The target is a PadR N-terminal domain-containing transcription regulator from Nocardia. Its binding site is mostly helical and combines an N-terminal stretch with a long C-terminal one.

Target sequence: MGEMASFSGSRMLDSSLLLLLAERPDHGYSLRNRLEHLGLDIHGEPGALYRRLHVLERRGLVEHRVDSSTNGRKKKVYSTTVAGIAELGSWASSLQGTLEIIQQWLDAHADLAR

The starting 72-residue minibinder: GEEAERRIISLMREILKLYIQLMAKLEYLPFADFSEDDGASAMYDAARSLLRRLRRALREYEEAMREMREEA

Folding the sequences together gives this model.
Amino acid sequence: MGEMASFSGSRMLDSSLLLLLAERPDHGYSLRNRLEHLGLDIHGEPGALYRRLHVLERRGLVEHRVDSSTNGRKKKVYSTTVAGIAELGSWASSLQGTLEIIQQWLDAHADLAR
Amino acid sequence: GEEAERRIISLMREILKLYIQLMAKLEYLPFADFSEDDGASAMYDAARSLLRRLRRALREYEEAMREMREEA
């Protein structure tokens, strides 16, 4: 289970960000609410989301442009790149192996739940 | 095309939501207190249901991806 927790933790947030920004470009304020709608509990420090966005951007998976129209303040609007879409697909493809492990775990522990 | 891309994103959203729900269930199961007999069994059944739905969604995603590549 340690591998599943580690495998699901940081990749789950990354995959969720790639999905949401592929659905439509967005900035961090709105993005936090959208992550919660997916069922991710983002109770961490305010900067954690932006640190993940920075990591994804350095990997070329997301990009931003500056939108200066709102109240005169500049805002970064992020979107998922073509490479980001491919990475999301890679995550989905890797999920088959993870689901097999989960199935085996559930089968092994089914009798204990009686 | 654009319809195929929209379908793929929609399937990825379904896959991701189901995966998040499944992981939440699995984090609880090792610590379940079986002194409440029906509670733990129901949680295992819910996890299995989520897994079945997730595998179905993943198969549909793989089919959609194959179709999109054939259009390219």

The binder meets the site with two helices joined by a loop. Each trial mutates the incumbent, the best design so far. All structures and outcomes here are predictions, and none has been checked by experiment.

## Trial 1: Two arginines

What does Y44R+E62R do to helix 2? The variant scores about level with the starting design, which stays the incumbent. Tyr44 lies against target Leu106, His109 and Ala113, whereas Arg44 hydrogen-bonds to that histidine and meets target Ala110. The backbone of binder Leu29 also bonds to the histidine. However, Arg62 gives up the glutamate's hydrogen bond to target Gln96, so gains and losses may cancel.

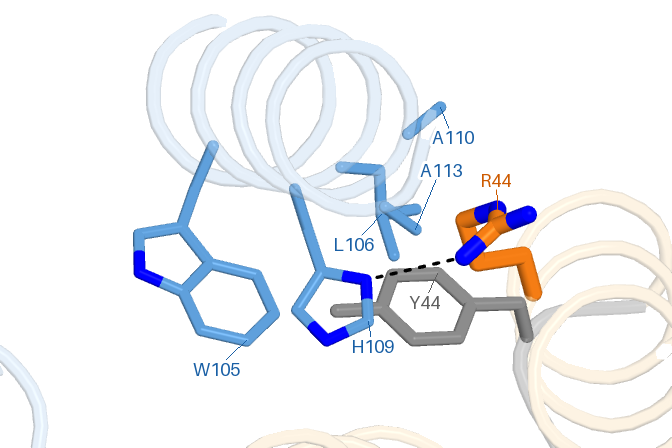
Y44R near target Leu106, His109, Ala110 and Ala113, with the old side chain gray, the new one orange and target residues blue. The close-ups each come from a single predicted structure, whose polar contacts are dashed; the discussion ignores those that don't recur across predictions.

## Trial 2: Positions 30 and 44

How does P30A+Y44R fare? The modelled interface improves, and both mutations are carried forward. In helix 1, Ala30 keeps the proline's contact with target Trp105 and adds target Met1. Arg44 and the binder's Leu29 backbone again hydrogen-bond to target His109, and both residues also rest against it. Removing a rigid proline may help the helix settle here, though neither mutation is tested alone.

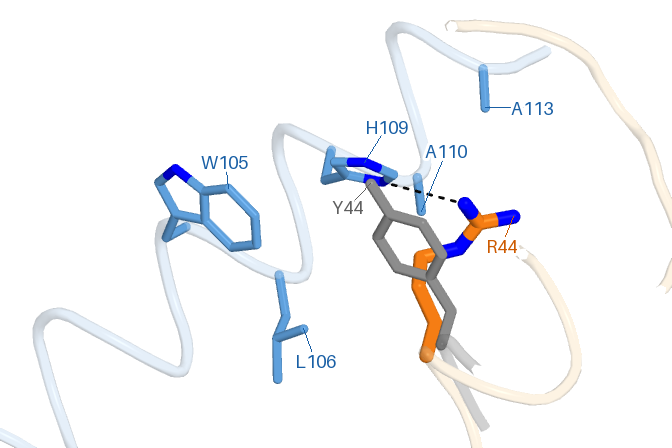
Y44R beside target Trp105, Leu106, His109, Ala110 and Ala113.

## Trial 3: Hydrophobic exchanges

Does M23L+L58I make a difference? The modelled interface holds steady, and the incumbent stays. In helix 1, Leu23 trades the methionine's contacts with target Met12 and Ile102 for target Phe7. In helix 2, Ile58 keeps target Leu95 and Gln96 but lets go of Ala92. Both side chains remain nonpolar, which probably explains the tolerance.

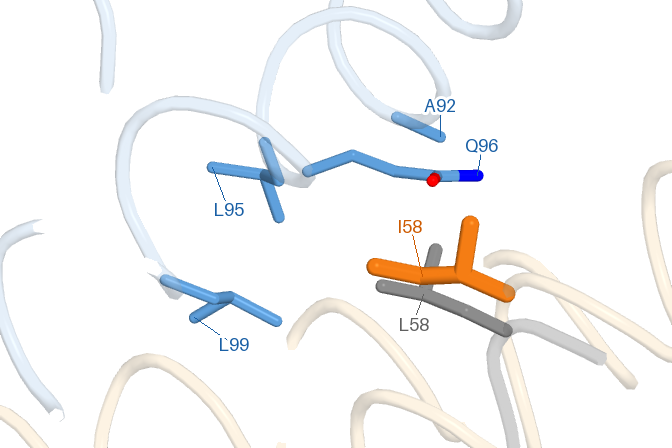
L58I with target Ala92, Leu95, Gln96 and Leu99.

## Trial 4: Across both helices

What follows from L26V+E27H+D37E+L51I? This design scores above the incumbent and replaces it, with all four mutations. In helix 1, the smaller Val26 keeps target Trp105, leaves Ile102 and Leu106, and picks up Met4. In helix 2, Ile51 adds target Ile102 to the leucine's partners, target Leu99 and Gln103. His27 has no lasting contact, and Glu37 only grazes target Ala113.

Elsewhere, binder Met12 gains target Leu19 and Trp91, while binder Arg55 loses its hydrogen bond to target Gln103. A closer hydrophobic fit is a plausible cause, but no single mutation can take the credit.

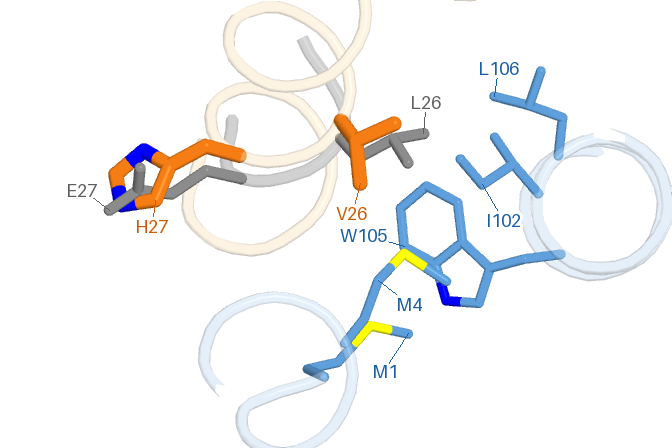
L26V and E27H near target Met1, Met4, Ile102, Trp105 and Leu106.

## Trial 5: Methionine, tyrosines and glutamate

Where does M12L+Y19F+E37P+Y61L land? It ties with the incumbent and is set aside. In helix 1, Leu12 retains only target Leu88, dropping Leu19, Trp91 and Ala92. Phe19 preserves the tyrosine's contacts with target Met12, Trp91, Leu95 and Thr98 and adds Phe7, so the hydroxyl seems dispensable. In helix 2, Pro37 makes no lasting contact and Leu61 loosens the hold on target Ala92, at no evident net cost.

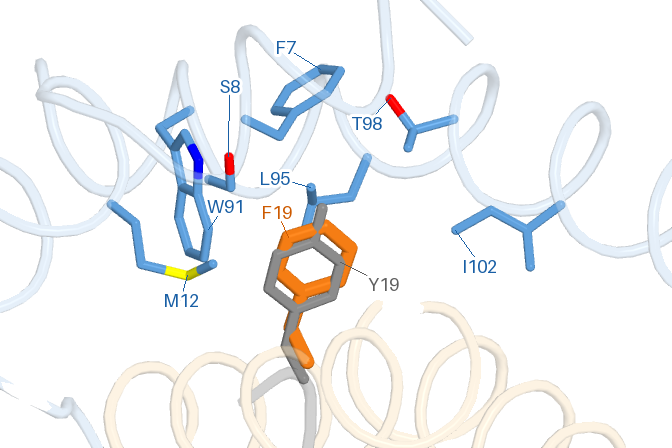
Y19F among target Phe7, Met12, Trp91, Leu95 and Thr98.

## Trial 6: Moving positive charges

What happens with R13A+L22K+L29I+L58R? The modelled interface deteriorates sharply, and the binder cannot be placed reliably. In the incumbent, Arg13 of helix 1 forms a salt bridge with target Glu23, and Leu29 contacts target Trp105 and His109. Binder Leu22 covers target Ile102, while Leu58 covers target Ala92, Leu95 and Gln96. Losing the bridge and pushing charges into largely nonpolar patches could both be costly.

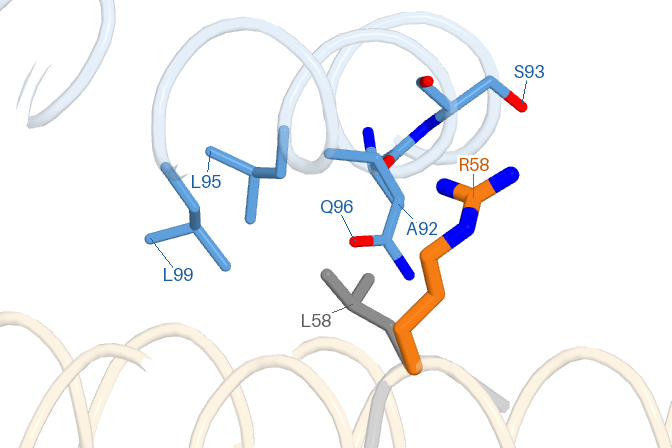
L58R laid onto the incumbent's pose, near target Ala92, Leu95, Gln96 and Leu99.

## Trial 7: Early in helix 1

How does E5M+M12N compare? It scores below the incumbent. Met5 reaches target Ile85, where the glutamate had no steady partner. Asn12 keeps target Leu88 but loses Leu19, Trp91 and Ala92. Leucine loses those same contacts in the tie of trial 5, so the likelier problem is a polar amide in nonpolar surroundings, although the two mutations are not separated.

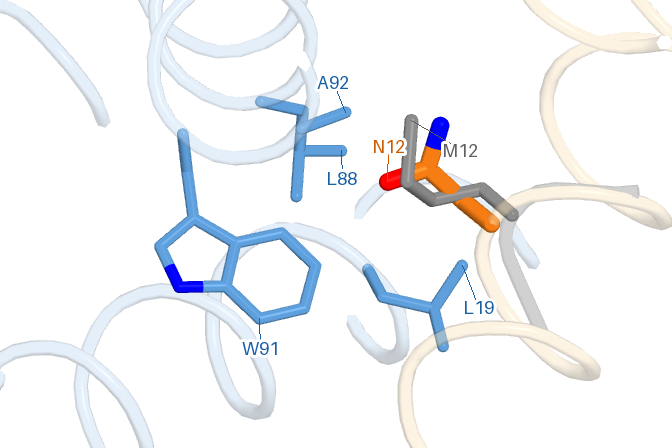
M12N with target Leu19, Leu88, Trp91 and Ala92.

## Trial 8: Rings and polar groups

What comes of V26F+I51Y+R55T+L58D? The variant falls far below the incumbent, with no dependable binding pose. Large rings replace Val26, beside target Met4 and Trp105, and Ile51, beside target Leu99, Ile102 and Gln103, and may crowd these spots. Asp58 would bring a charge against target Ala92 and Leu95. Binder Arg55 was only lightly engaged, making its replacement a less obvious suspect.

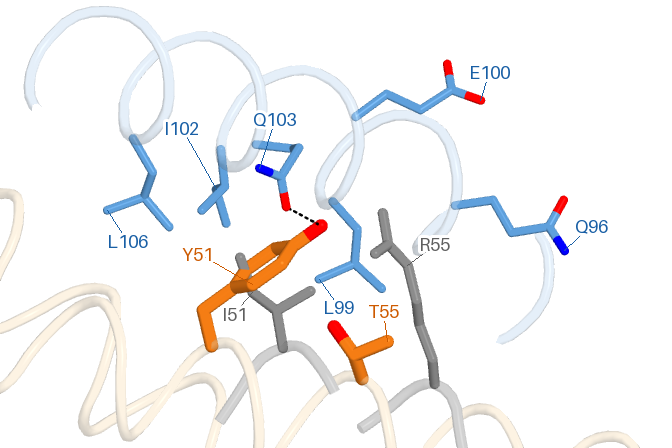
I51Y and R55T near target Leu99, Glu100, Ile102 and Gln103.

## Trial 9: The middle of helix 1

Does L16I+Y19F shift the balance? The modelled interface is essentially unchanged, and the incumbent remains. Ile16 keeps the leucine's contacts with target Ser15, Leu19 and Trp91 but loses Ser16. Phe19 holds all the tyrosine's partners and adds target Leu99, again suggesting that the ring matters more than the hydroxyl.

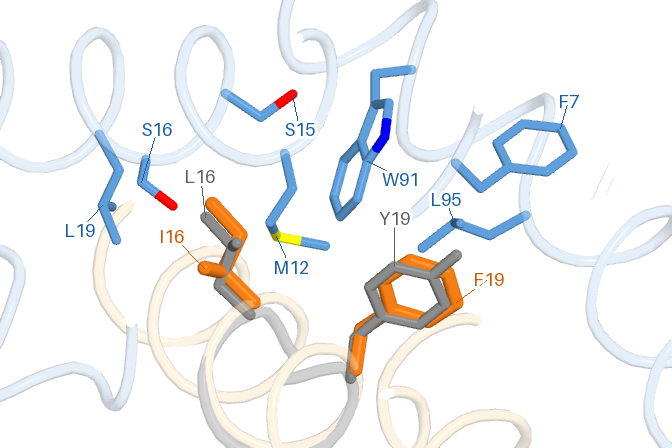
Y19F and L16I with target Met12, Ser15, Ser16, Leu19, Trp91 and Leu95.

## Trial 10: Positions 16 and 62

What about L16I+E62R? The pair scores on a par with the incumbent and is not kept. Ile16 again loses only target Ser16. In helix 2, Glu62 by now just brushes target Gln96, as does Arg62, so reversing the charge at this peripheral position appears to matter little.

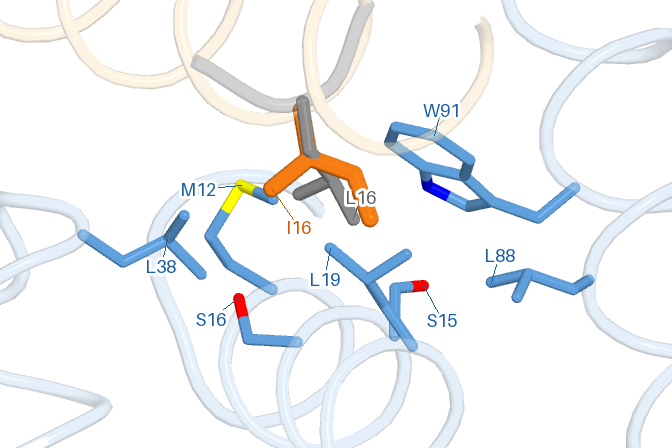
L16I near target Ser15, Ser16, Leu19 and Trp91.

## Trial 11: Helices and loop

How does the design respond to L16I+M23L+F34I+A47I? The result is a draw, leaving the incumbent in place. Ile16 trades target Ser16 for Met12, and Leu23 moves from target Met12 to Ser8. In the loop, Ile34 loses the phenylalanine's contact with target His109.

In helix 2, Ile47 meets target Leu106 as alanine did, now joined by binder Arg44 and Arg48. This extra packing may offset the loss of the salt bridge from binder Arg48 to target Asp107 and of the backbone bond from binder Leu29 to target His109.

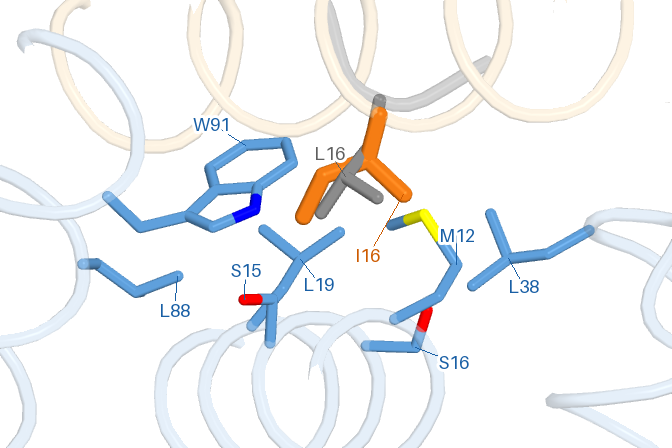
L16I among target Met12, Ser15, Ser16, Leu19 and Trp91.

## Trial 12: Along helix 2

What is the effect of A47K+L54F+R55F+E62T? The modelled interface deteriorates severely, leaving the binder's position uncertain. Lys47 would put a charge where alanine meets target Leu106, and Phe54 a bulky ring where leucine meets target Leu99. Since isoleucine is tolerated at 47, charge or length seems a likelier problem there than any increase in size. Binder Arg55 and Glu62 had only glancing contacts, but no mutation is cleared or blamed individually.

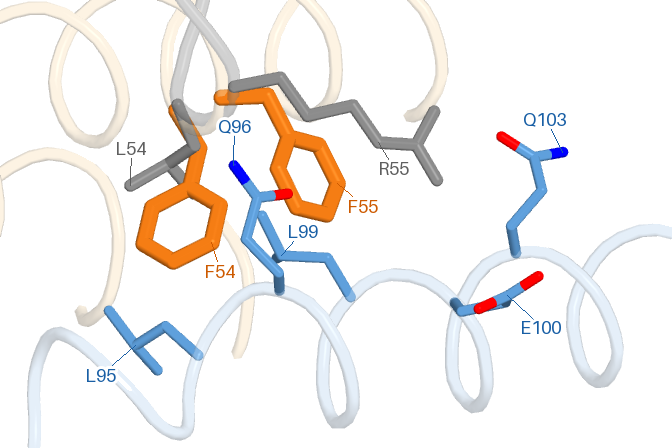
R55F and L54F laid onto the incumbent's pose, near target Leu95, Gln96, Leu99, Glu100 and Gln103.

## Trial 13: Four aliphatic positions

Where does I9N+L16A+L29G+I51R leave the design? It scores far below the incumbent, and no trustworthy pose emerges. Binder Ile9 had rested on target Glu23, Leu16 on a patch including target Leu19 and Trp91, and Leu29 on target Trp105 and His109. Their replacements strip nonpolar surface from helix 1, while Arg51 would bring a charge to target Leu99 and Ile102. The damage may well be cumulative.

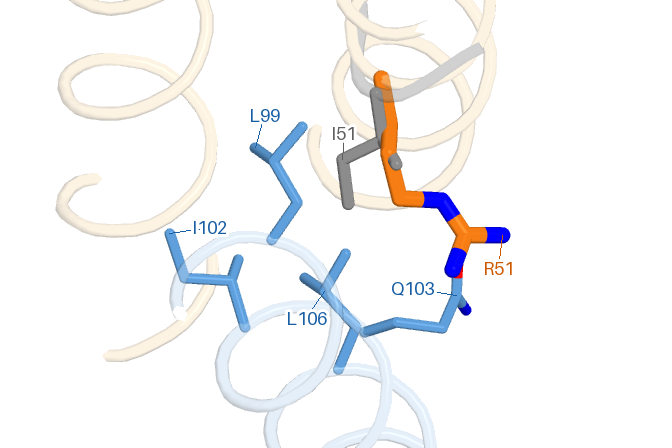
I51R laid onto the incumbent's pose, with target Leu99, Ile102, Gln103 and Leu106.

## Trial 14: Reshaping side chains

How does R13Y+I20L+F34M+I51V perform? The modelled interface deteriorates. Tyr13 keeps target Leu19 and Leu38 and adds Leu20, but a hydrogen bond replaces the salt bridge to target Glu23. Leu20 of the binder retains target Met12 while losing Leu38, Gly39 and Leu40. Met34 shifts from target His109 to Leu112 and Ala113, and the shorter Val51 scarcely reaches target Leu99, Ile102 and Gln103. Looser packing on both helices and the missing charge pair could each contribute.

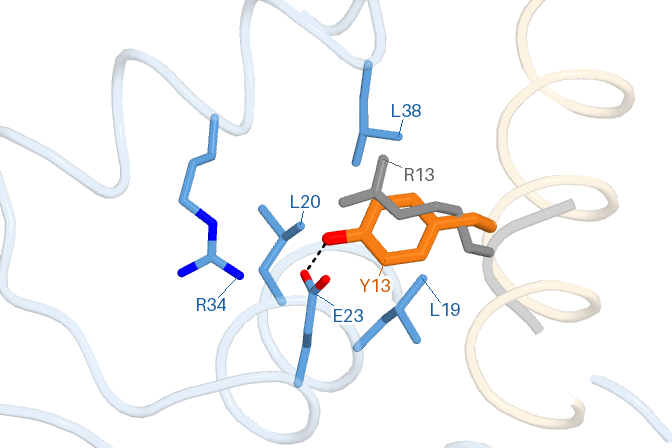
R13Y with target Leu19, Leu20, Glu23, Arg34 and Leu38.

## Trial 15: Positions 47 and 62

Does A47I+E62R alter the picture? It scores much like the incumbent, which is retained. Ile47 stays on target Leu106, and Arg62 skims target Gln96 as the glutamate did. As in trial 11, binder Arg44 and Arg48 gather on target Leu106 while the salt bridge to target Asp107 and the backbone bond to target His109 disappear. The recurrence suggests that A47I exchanges polar contacts for packing.

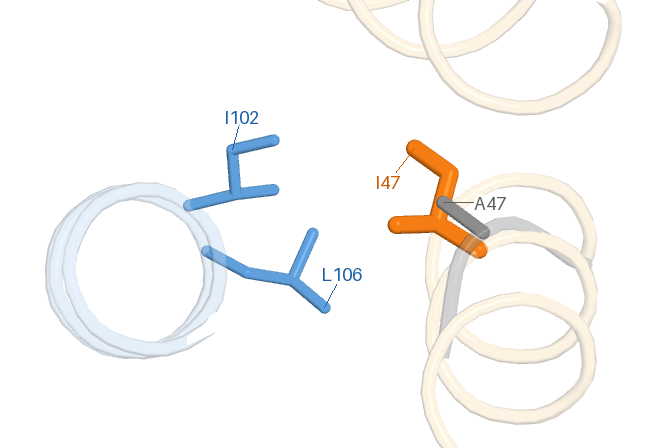
A47I beside target Ile102 and Leu106.

## Trial 16: Late in helix 2

What does L58Q+Y61P bring? The modelled interface deteriorates greatly. Gln58 makes only faint contact with target Ala92, Leu95 and Gln96, all of which the leucine covered, and Pro61 loses the tyrosine's hold on target Ala92. Contacts with target Leu19 and Leu38 also thin out on helix 1. Glutamine probably suits this patch poorly, and proline, lacking a backbone NH, may distort the helix.

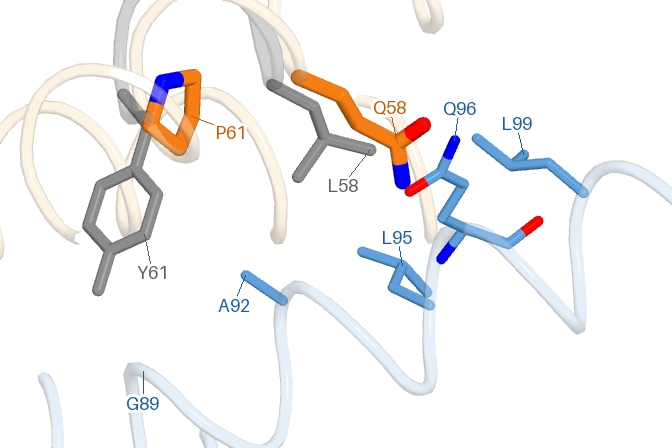
L58Q and Y61P near target Gly89, Ala92, Leu95 and Gln96.

## Trial 17: Positions 9 and 30

What changes with I9Y+A30I in helix 1? The modelled interface neither improves nor deteriorates appreciably, so the incumbent stands. Tyr9 keeps target Glu23 and adds Ala22, while Ile30 keeps target Trp105 and adds Met1. Binder Arg13 meanwhile loses contact with target Leu19 and Leu38, perhaps cancelling those gains.

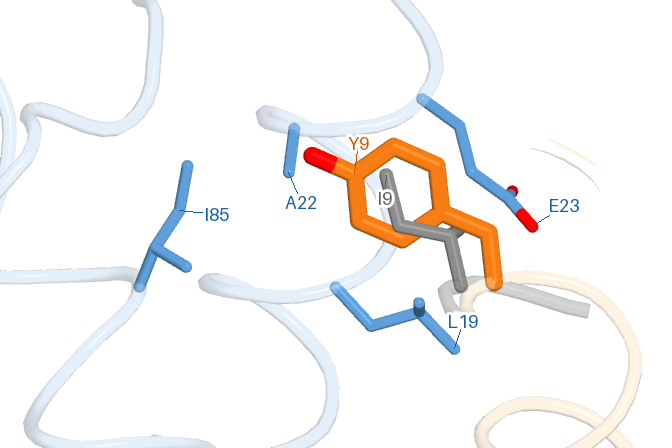
I9Y with target Leu19, Ala22, Glu23 and Ile85.

## The resulting design

The best design overall comes from trial 4 and carries L26V+E27H+P30A+D37E+Y44R+L51I. It scores above the start, and its interface is predicted with confidence.

Final sequence: GEEAERRIISLMREILKLYIQLMAKVHYLAFADFSEEDGASAMRDAARSLIRRLRRALREYEEAMREMREEA

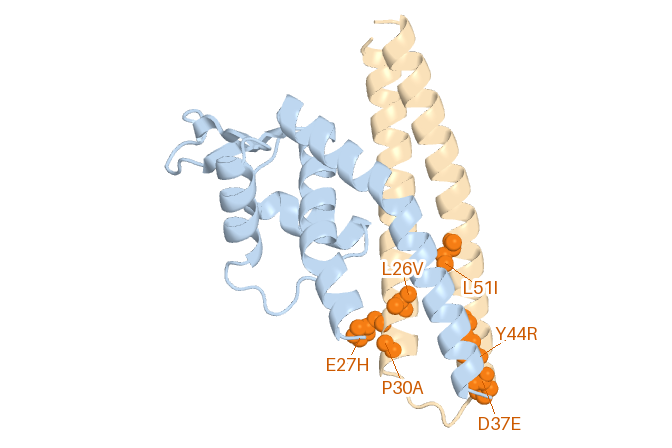
The whole final complex, with the target pale blue, the binder pale orange and side chains that differ from the start as orange spheres.

## What this target wants

The predictions favor a continuous nonpolar face across both binder helices. On helix 1, that means methionine or leucine at 12, leucine or isoleucine at 16 and an aromatic ring at 19, around target Leu19, Leu88, Trp91 and Leu95. Binder Ile20 reaches the target loop at Gly39 and Leu40, Leu22 covers target Ile102, and Val26, Leu29 and Ala30 meet target Trp105. On helix 2, the favored residues are alanine or isoleucine at 47, isoleucine at 51, leucine at 54 and leucine or isoleucine at 58, tracking the target from Leu106 back to Ala92.

At the margins, the models favor binder Arg13 paired with target Glu23 and binder Arg44 hydrogen-bonded to target His109. Binder positions 9, 23, 37 and 62 appear more forgiving.

The designs that score lower put polar or charged groups into the nonpolar face, shrink its side chains, add rings at 26, 51 or 54, or place proline at 61. Because these changes always come in combination, the predictions argue against the patterns more firmly than against any one mutation.